Researcher: The target is 7-carboxy-7-deazaguanine synthase from Bacillota: MNFKVVEKFVSINGEGTLAGQLAVFIRFAGCNLNCSYCDTTWANEKDVCYELNTAEDIYNYIKSTGVRNVTLTGGEPLLQKGIIDLLKLLSKHKEIHVEIETNGSVLLDEFLAIENPHSFTMDYKLPSSNMESKMLLDNFKYLTKKDTVKFVSGSIEDLEKAKYIIDTYKLTERTNVYISPVFGQISLDSIVEFMKCNNMNGVNMQIQLHKIIWNPNKRGV

The starting design is a 63-residue minibinder: MLRRIQRRLFRIDNRLALLANRVKRRMKRSGGGSPRDRRLLKIIDRLQDIVEAMMREVQEAMR

Predicted structure:
């Protein structure tokens, strides 16, 4: 089974529960969404350059780095045919932790049975993304304390919708919950003020570390 | 010429992945799916295998 890989590199996790830690990033080509503010739209372009890698090729790269945290990202990594086989291979290596960044529009249930499981970091695409209608609300029931739901917010309307979803599905009781800004579209203090005014206990406000450390447009970080 | 073929194979592979995802979502909503949905998913899987084999051939030719 071959996976469409756009890039592999070591950097710092910019967000999530492992923010600030080293990670090996494996970025897959292809996505089922067309978000208005996607940071990695270039990985989904029709003329994207990619290389086919076997699951063994990917594991050997990870091993060569000596880094323990692995972030599978993209595109949408869960659309790769045979991604289960990669996850099973990686799960045999207890020294590594695998995080899957997924856009919330792919059903998670077939990935739950993997022994020594990975963690999901699942987006909920808010109204300003124009992709909210693609979100699978049933995915919330598959998330646990090891997982994360991330709300990337570009407006007060987005924040209001995030609060509604968090409250309706009681997400802070199930999993880790993050709110992050769409870079350049909403002020950080507006997010904090919204959280204060709405008593959003158990929700984490998070900035994207890599956009502070490097040029916001730099790739491979 | 090989890069153009590579791009077209990528587009086909991506469309097959999107179609598979849509069928799987429909099957989940209907409690396991119809015989038609299961047949459709098998057809998509076989097409994906064919496209992958072509993608491997193109990658080798480009080396």

Where does it sit?

Modeller: Its first helix runs from target Tyr50 and Lys4, past the loop around Gly30, toward Leu107 and Glu110. Its second helix meets target Lys81, Asn2 and Leu52. All structures here are computed, so every effect on binding is a prediction rather than a measurement. We compare each mutant with the reference, the best design so far.

Researcher: Take leucine 18 to tyrosine with asparagine 21 to threonine. Leu18 touches target Asn32, while Asn21 touches target Leu79 and hydrogen-bonds to the Ser105 backbone.

Modeller: The pair is predicted to be deleterious. Tyr18 still meets Asn32, but Thr21 contacts only target Val106. Losing the Ser105 bond may outweigh new contacts from binder Asn14 and Ala17, though either edit could be responsible.

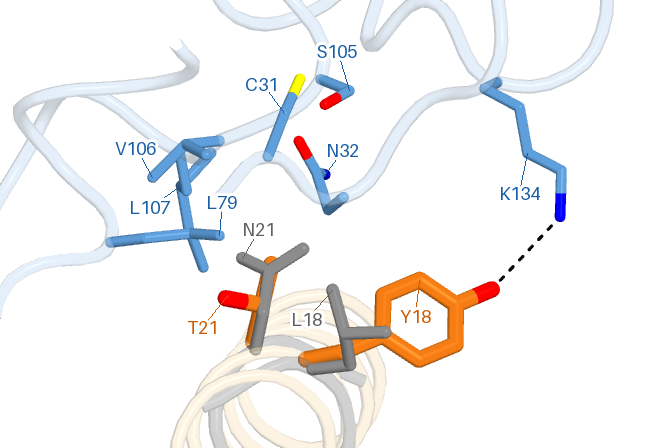
Asparagine 21 to threonine and leucine 18 to tyrosine near target Asn32, Leu79 and Ser105, with old side chains gray, new ones orange and target residues blue. In every panel, a dashed line is a polar contact in that particular model; the text follows the consensus of the predictions, so the two can differ.

Researcher: What about lysine 28 to histidine? The lysine lies against target Leu107, forms a salt bridge with Asp109 and hydrogen-bonds to Tyr142.

Modeller: Predicted affinity increases, and this becomes the reference. His28 keeps Leu107 and trades the other partners for a hydrogen bond to target Asp138, while binder Arg25 gains one to the Ser105 backbone. A compact ring offering both packing and polarity probably suits this spot.

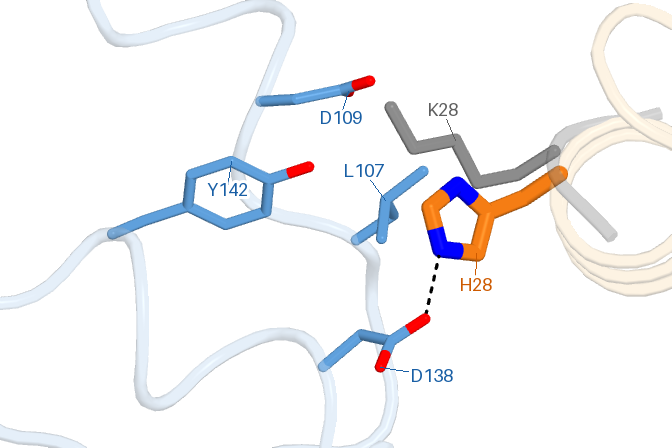
Lysine 28 to histidine, with target Leu107, Asp109, Asp138 and Tyr142.

Researcher: Arg11 rests against target Lys46. How does arginine 11 to glutamine fare?

Modeller: It is predicted to be neutral, so the reference stays. Gln11 keeps that contact, suggesting the charge matters little.

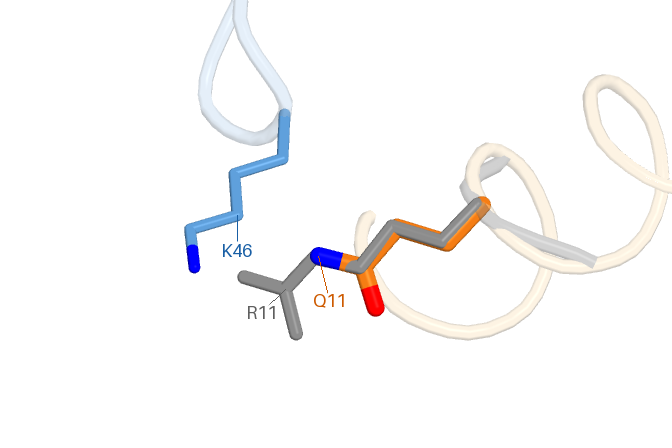
Arginine 11 to glutamine, beside target Lys46.

Researcher: Consider asparagine 21 to phenylalanine with aspartate 45 to isoleucine. Asn21 bonds to target Ser105, and Asp45 forms a salt bridge with target Lys81.

Modeller: This mutant ranks far lower. Phe21 touches target Asn32, Leu79, Ser105 and Val106, but both Ser105 hydrogen bonds, from positions 21 and 25, vanish. Ile45 hardly reaches Lys81, which pairs with binder Glu52. The added nonpolar surface apparently cannot replace the lost polar contacts.

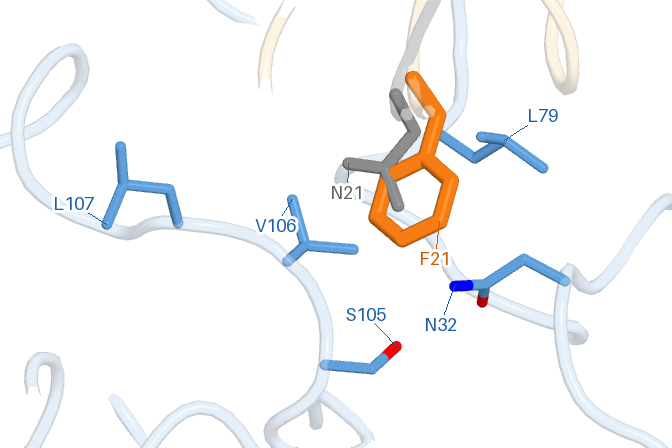
Asparagine 21 to phenylalanine, among target Asn32, Leu79, Ser105 and Val106.

Researcher: And asparagine 14 to serine? Asn14 only grazes target Gly30 and Cys31.

Modeller: Predicted affinity is essentially unchanged. Ser14 makes no lasting target contact, but there was probably little to lose. We keep Asn14.

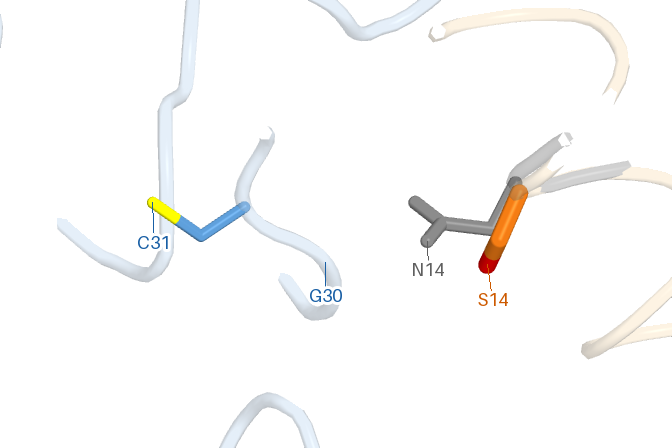
Asparagine 14 to serine, near target Gly30 and Cys31.

Researcher: Gln59 touches target Glu51 and Leu52 and hydrogen-bonds to the latter's backbone. What does glutamine 59 to tryptophan do?

Modeller: The mutant ranks about level and is set aside. Trp59 touches both residues without the bond, while binder Arg11 and Met55 lose contact with target Lys46 and Leu52, respectively. The ring's larger surface may offset those losses.

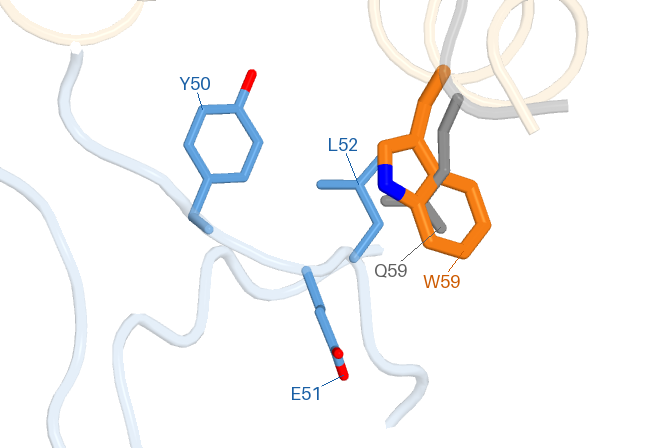
Glutamine 59 to tryptophan, with target Tyr50, Glu51 and Leu52.

Researcher: What about arginine 7 to phenylalanine, where the arginine lies against target Asp47?

Modeller: The prediction is neutral, and Arg7 stays. Phe7 also lies against Asp47, so a positive charge seems dispensable even beside this acid.

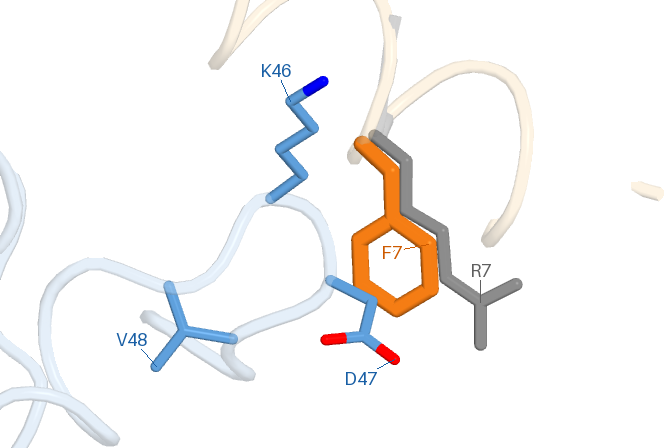
Arginine 7 to phenylalanine, beside target Lys46, Asp47 and Val48.

Researcher: Take phenylalanine 10 to leucine with aspartate 45 to serine. Phe10 contacts target Lys4, Ala29, Gly30, Val48 and Tyr50, and Asp45 pairs with target Lys81.

Modeller: Together they are predicted to be beneficial, and both enter the reference. Leu10 keeps Lys4, Ala29 and Tyr50, and Ser45 hydrogen-bonds to Lys81. Leucine may fit more comfortably while serine preserves a polar link, but neither can be credited alone.

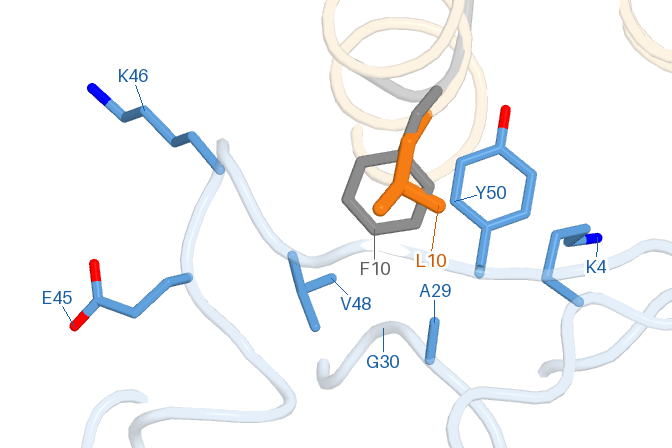
Phenylalanine 10 to leucine, among target Lys4, Ala29, Gly30, Val48 and Tyr50.

Researcher: How about leucine 9 to glutamate with alanine 17 to glycine? Leu9 just brushes target Tyr50, and Ala17 target Leu79.

Modeller: Predicted affinity decreases. Both contacts remain marginal and binder Asn21 gains target Val106, so the contacts don't explain it. Glycine may destabilize the helix.

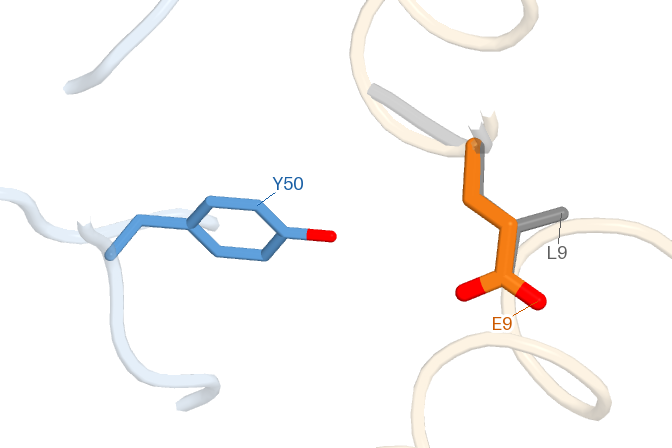
Leucine 9 to glutamate, near target Tyr50.

Researcher: What happens with arginine 11 to leucine, next to target Lys46?

Modeller: It ranks about the same, leaving Arg11 in place. Leucine touches Lys46 as arginine and glutamine do, so this position appears indifferent to polarity.

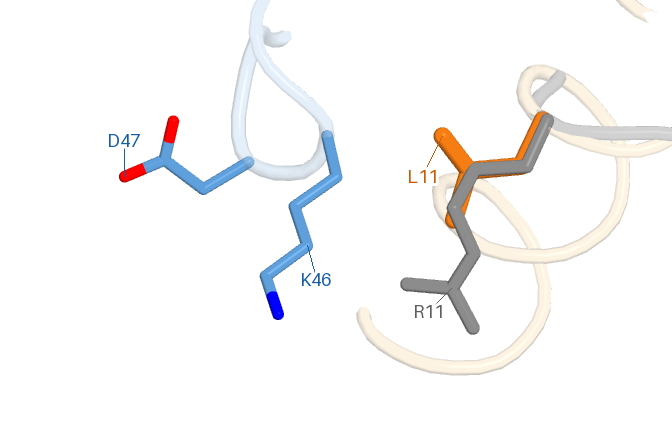
Arginine 11 to leucine, with target Lys46 and Asp47.

Researcher: Consider glutamine 6 to tyrosine with lysine 24 to histidine. Gln6 lies against target Tyr50 and shares hydrogen bonds with it involving the backbones. Lys24 forms a salt bridge with target Glu110.

Modeller: The pair is predicted to be strongly deleterious. The mutant cannot be placed reliably on the target, so its contacts are unknown. Anchors at opposite ends of the first helix may be disrupted, but their roles cannot be separated.

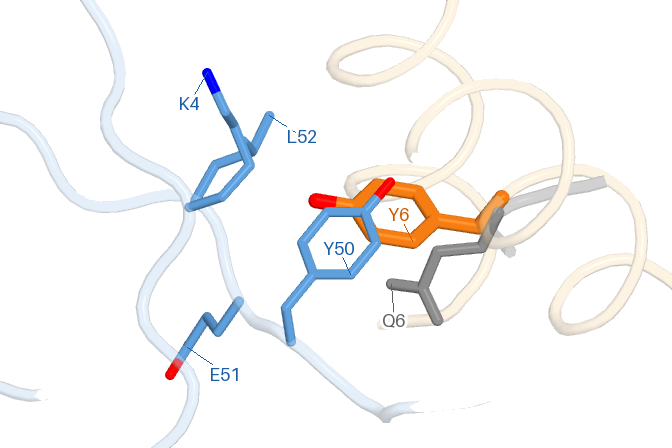
Glutamine 6 to tyrosine, laid onto the earlier design's pose near target Lys4, Tyr50, Glu51 and Leu52.

Researcher: Leu10 sits against target Lys4, Ala29 and Tyr50. What about leucine 10 to methionine?

Modeller: That ranks lower. Met10 loses Ala29 and reaches target Lys46 and Val48, while binder Asn14 gains a bond to Lys4. Leucine's compact, branched shape probably fits better than a longer, flexible chain.

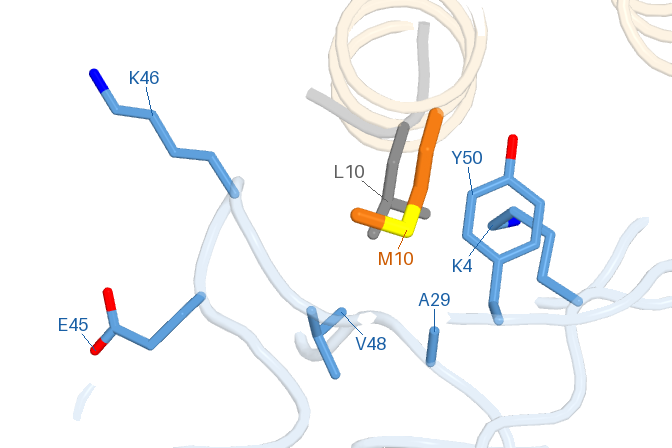
Leucine 10 to methionine, with target Lys4, Ala29, Lys46, Val48 and Tyr50.

Researcher: And histidine 28 to valine? His28 touches target Leu107 and hydrogen-bonds to Asp138.

Modeller: Predicted affinity falls. Val28 retains only Leu107. Neither valine nor lysine engages Asp138, which supports that contact as histidine's advantage.

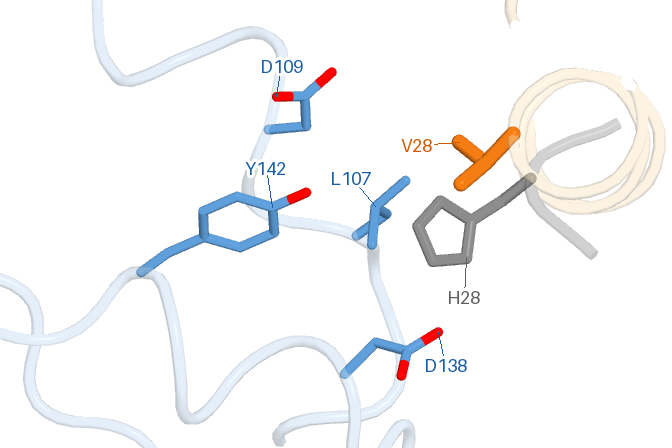
Histidine 28 to valine, near target Leu107 and Asp138.

Researcher: Take arginine 7 to lysine with arginine 56 to glutamate. Arg7 now hydrogen-bonds to the target's Asp47 backbone, and Arg56 touches target Asn2 and Leu52.

Modeller: The pair is predicted to be neutral and is not carried forward. Lys7 keeps the bond and adds target Lys46. Glu56 keeps both neighbors and hydrogen-bonds to Asn2. Those neighbors are uncharged, which may explain why reversing the charge is tolerated.

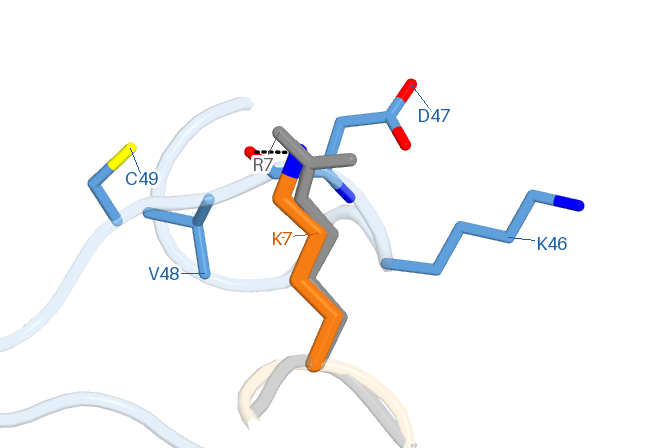
Arginine 7 to lysine, beside target Lys46 and Asp47.

Researcher: What about leucine 18 to isoleucine with glutamate 52 to methionine? Leu18 by now only skims target Asn32. Glu52 touches target Met1 and hydrogen-bonds to Asn2 at both backbone and side chain.

Modeller: This mutant ranks higher and becomes the reference. Ile18 settles against Asn32, and Met52 gives up the bonds to lie against target Asn2 and Leu52. Binder Asp13 gains contact with target Lys4, and binder Asn14 meets Gly30 and bonds to the Cys31 backbone. Closer packing may explain the gain, though neither edit is isolated.

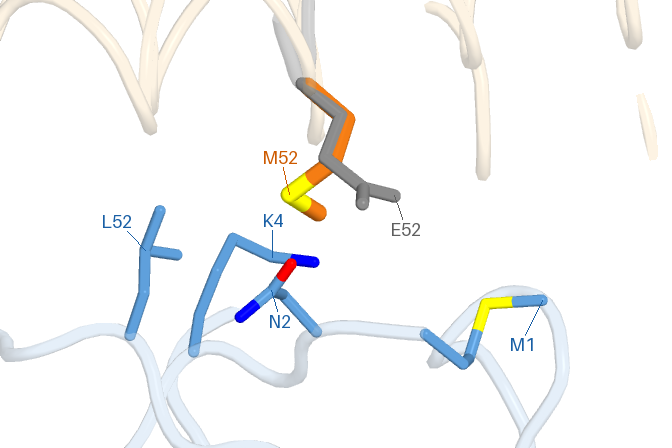
Glutamate 52 to methionine, with target Met1, Asn2, Lys4 and Leu52.

Researcher: Consider asparagine 21 to phenylalanine with glutamine 48 to tryptophan. Asn21 touches target Leu79 and Val106 and bonds to Ser105, while Gln48 rests against target Lys81.

Modeller: Predicted affinity decreases. Trp48 keeps Lys81, and Phe21 again spreads its contacts but loses the Ser105 bond. Binder Arg63 gains a salt bridge to target Glu51, yet Leu10 loses target Ala29 and Asn14 loses Gly30 and Cys31. The bulky rings may shift the first helix.

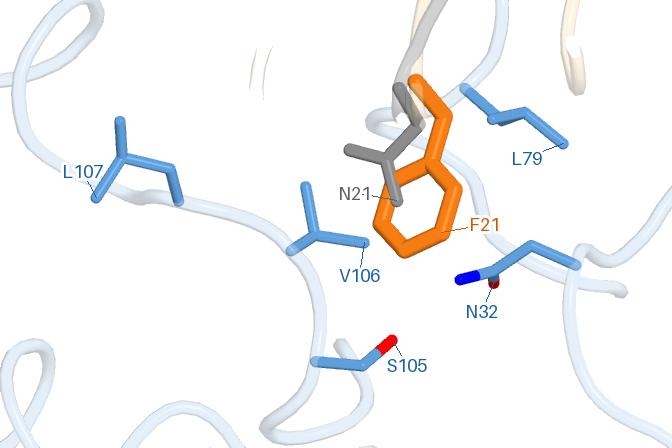
Asparagine 21 to phenylalanine, beside target Asn32, Leu79, Ser105 and Val106.

Researcher: Which design comes out best overall?

Modeller: The one carrying Leu10, Ile18, His28, Ser45 and Met52. It ranks far higher than the start, with a confidently predicted interface: MLRRIQRRLLRIDNRLAILANRVKRRMHRSGGGSPRDRRLLKIISRLQDIVMAMMREVQEAMR

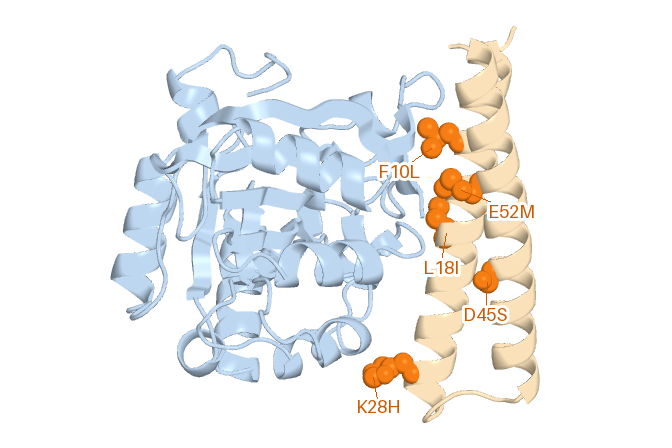
The final complex, with the target pale blue, the binder pale orange and side chains differing from the start as orange spheres.

Researcher: So what does this target want from a binder?

Modeller: The predictions favor a compact hydrophobic residue at binder position 10, against target Lys4, Ala29 and Tyr50, and histidine at 28, spanning target Leu107 and Asp138. On evidence from paired edits, they also favor Asn21 bonded to the target's Ser105 backbone, a small polar residue at 45 for target Lys81, and nonpolar packing from Ile18 and Met52. Gln6 and Lys24 are worth keeping for target Tyr50 and Glu110. Positions 7, 11, 56 and 59 appear tolerant. The predictions argue against methionine at 10 and valine at 28 and, less certainly, against glycine at 17 or giving up Asn21's hydrogen bond for extra bulk.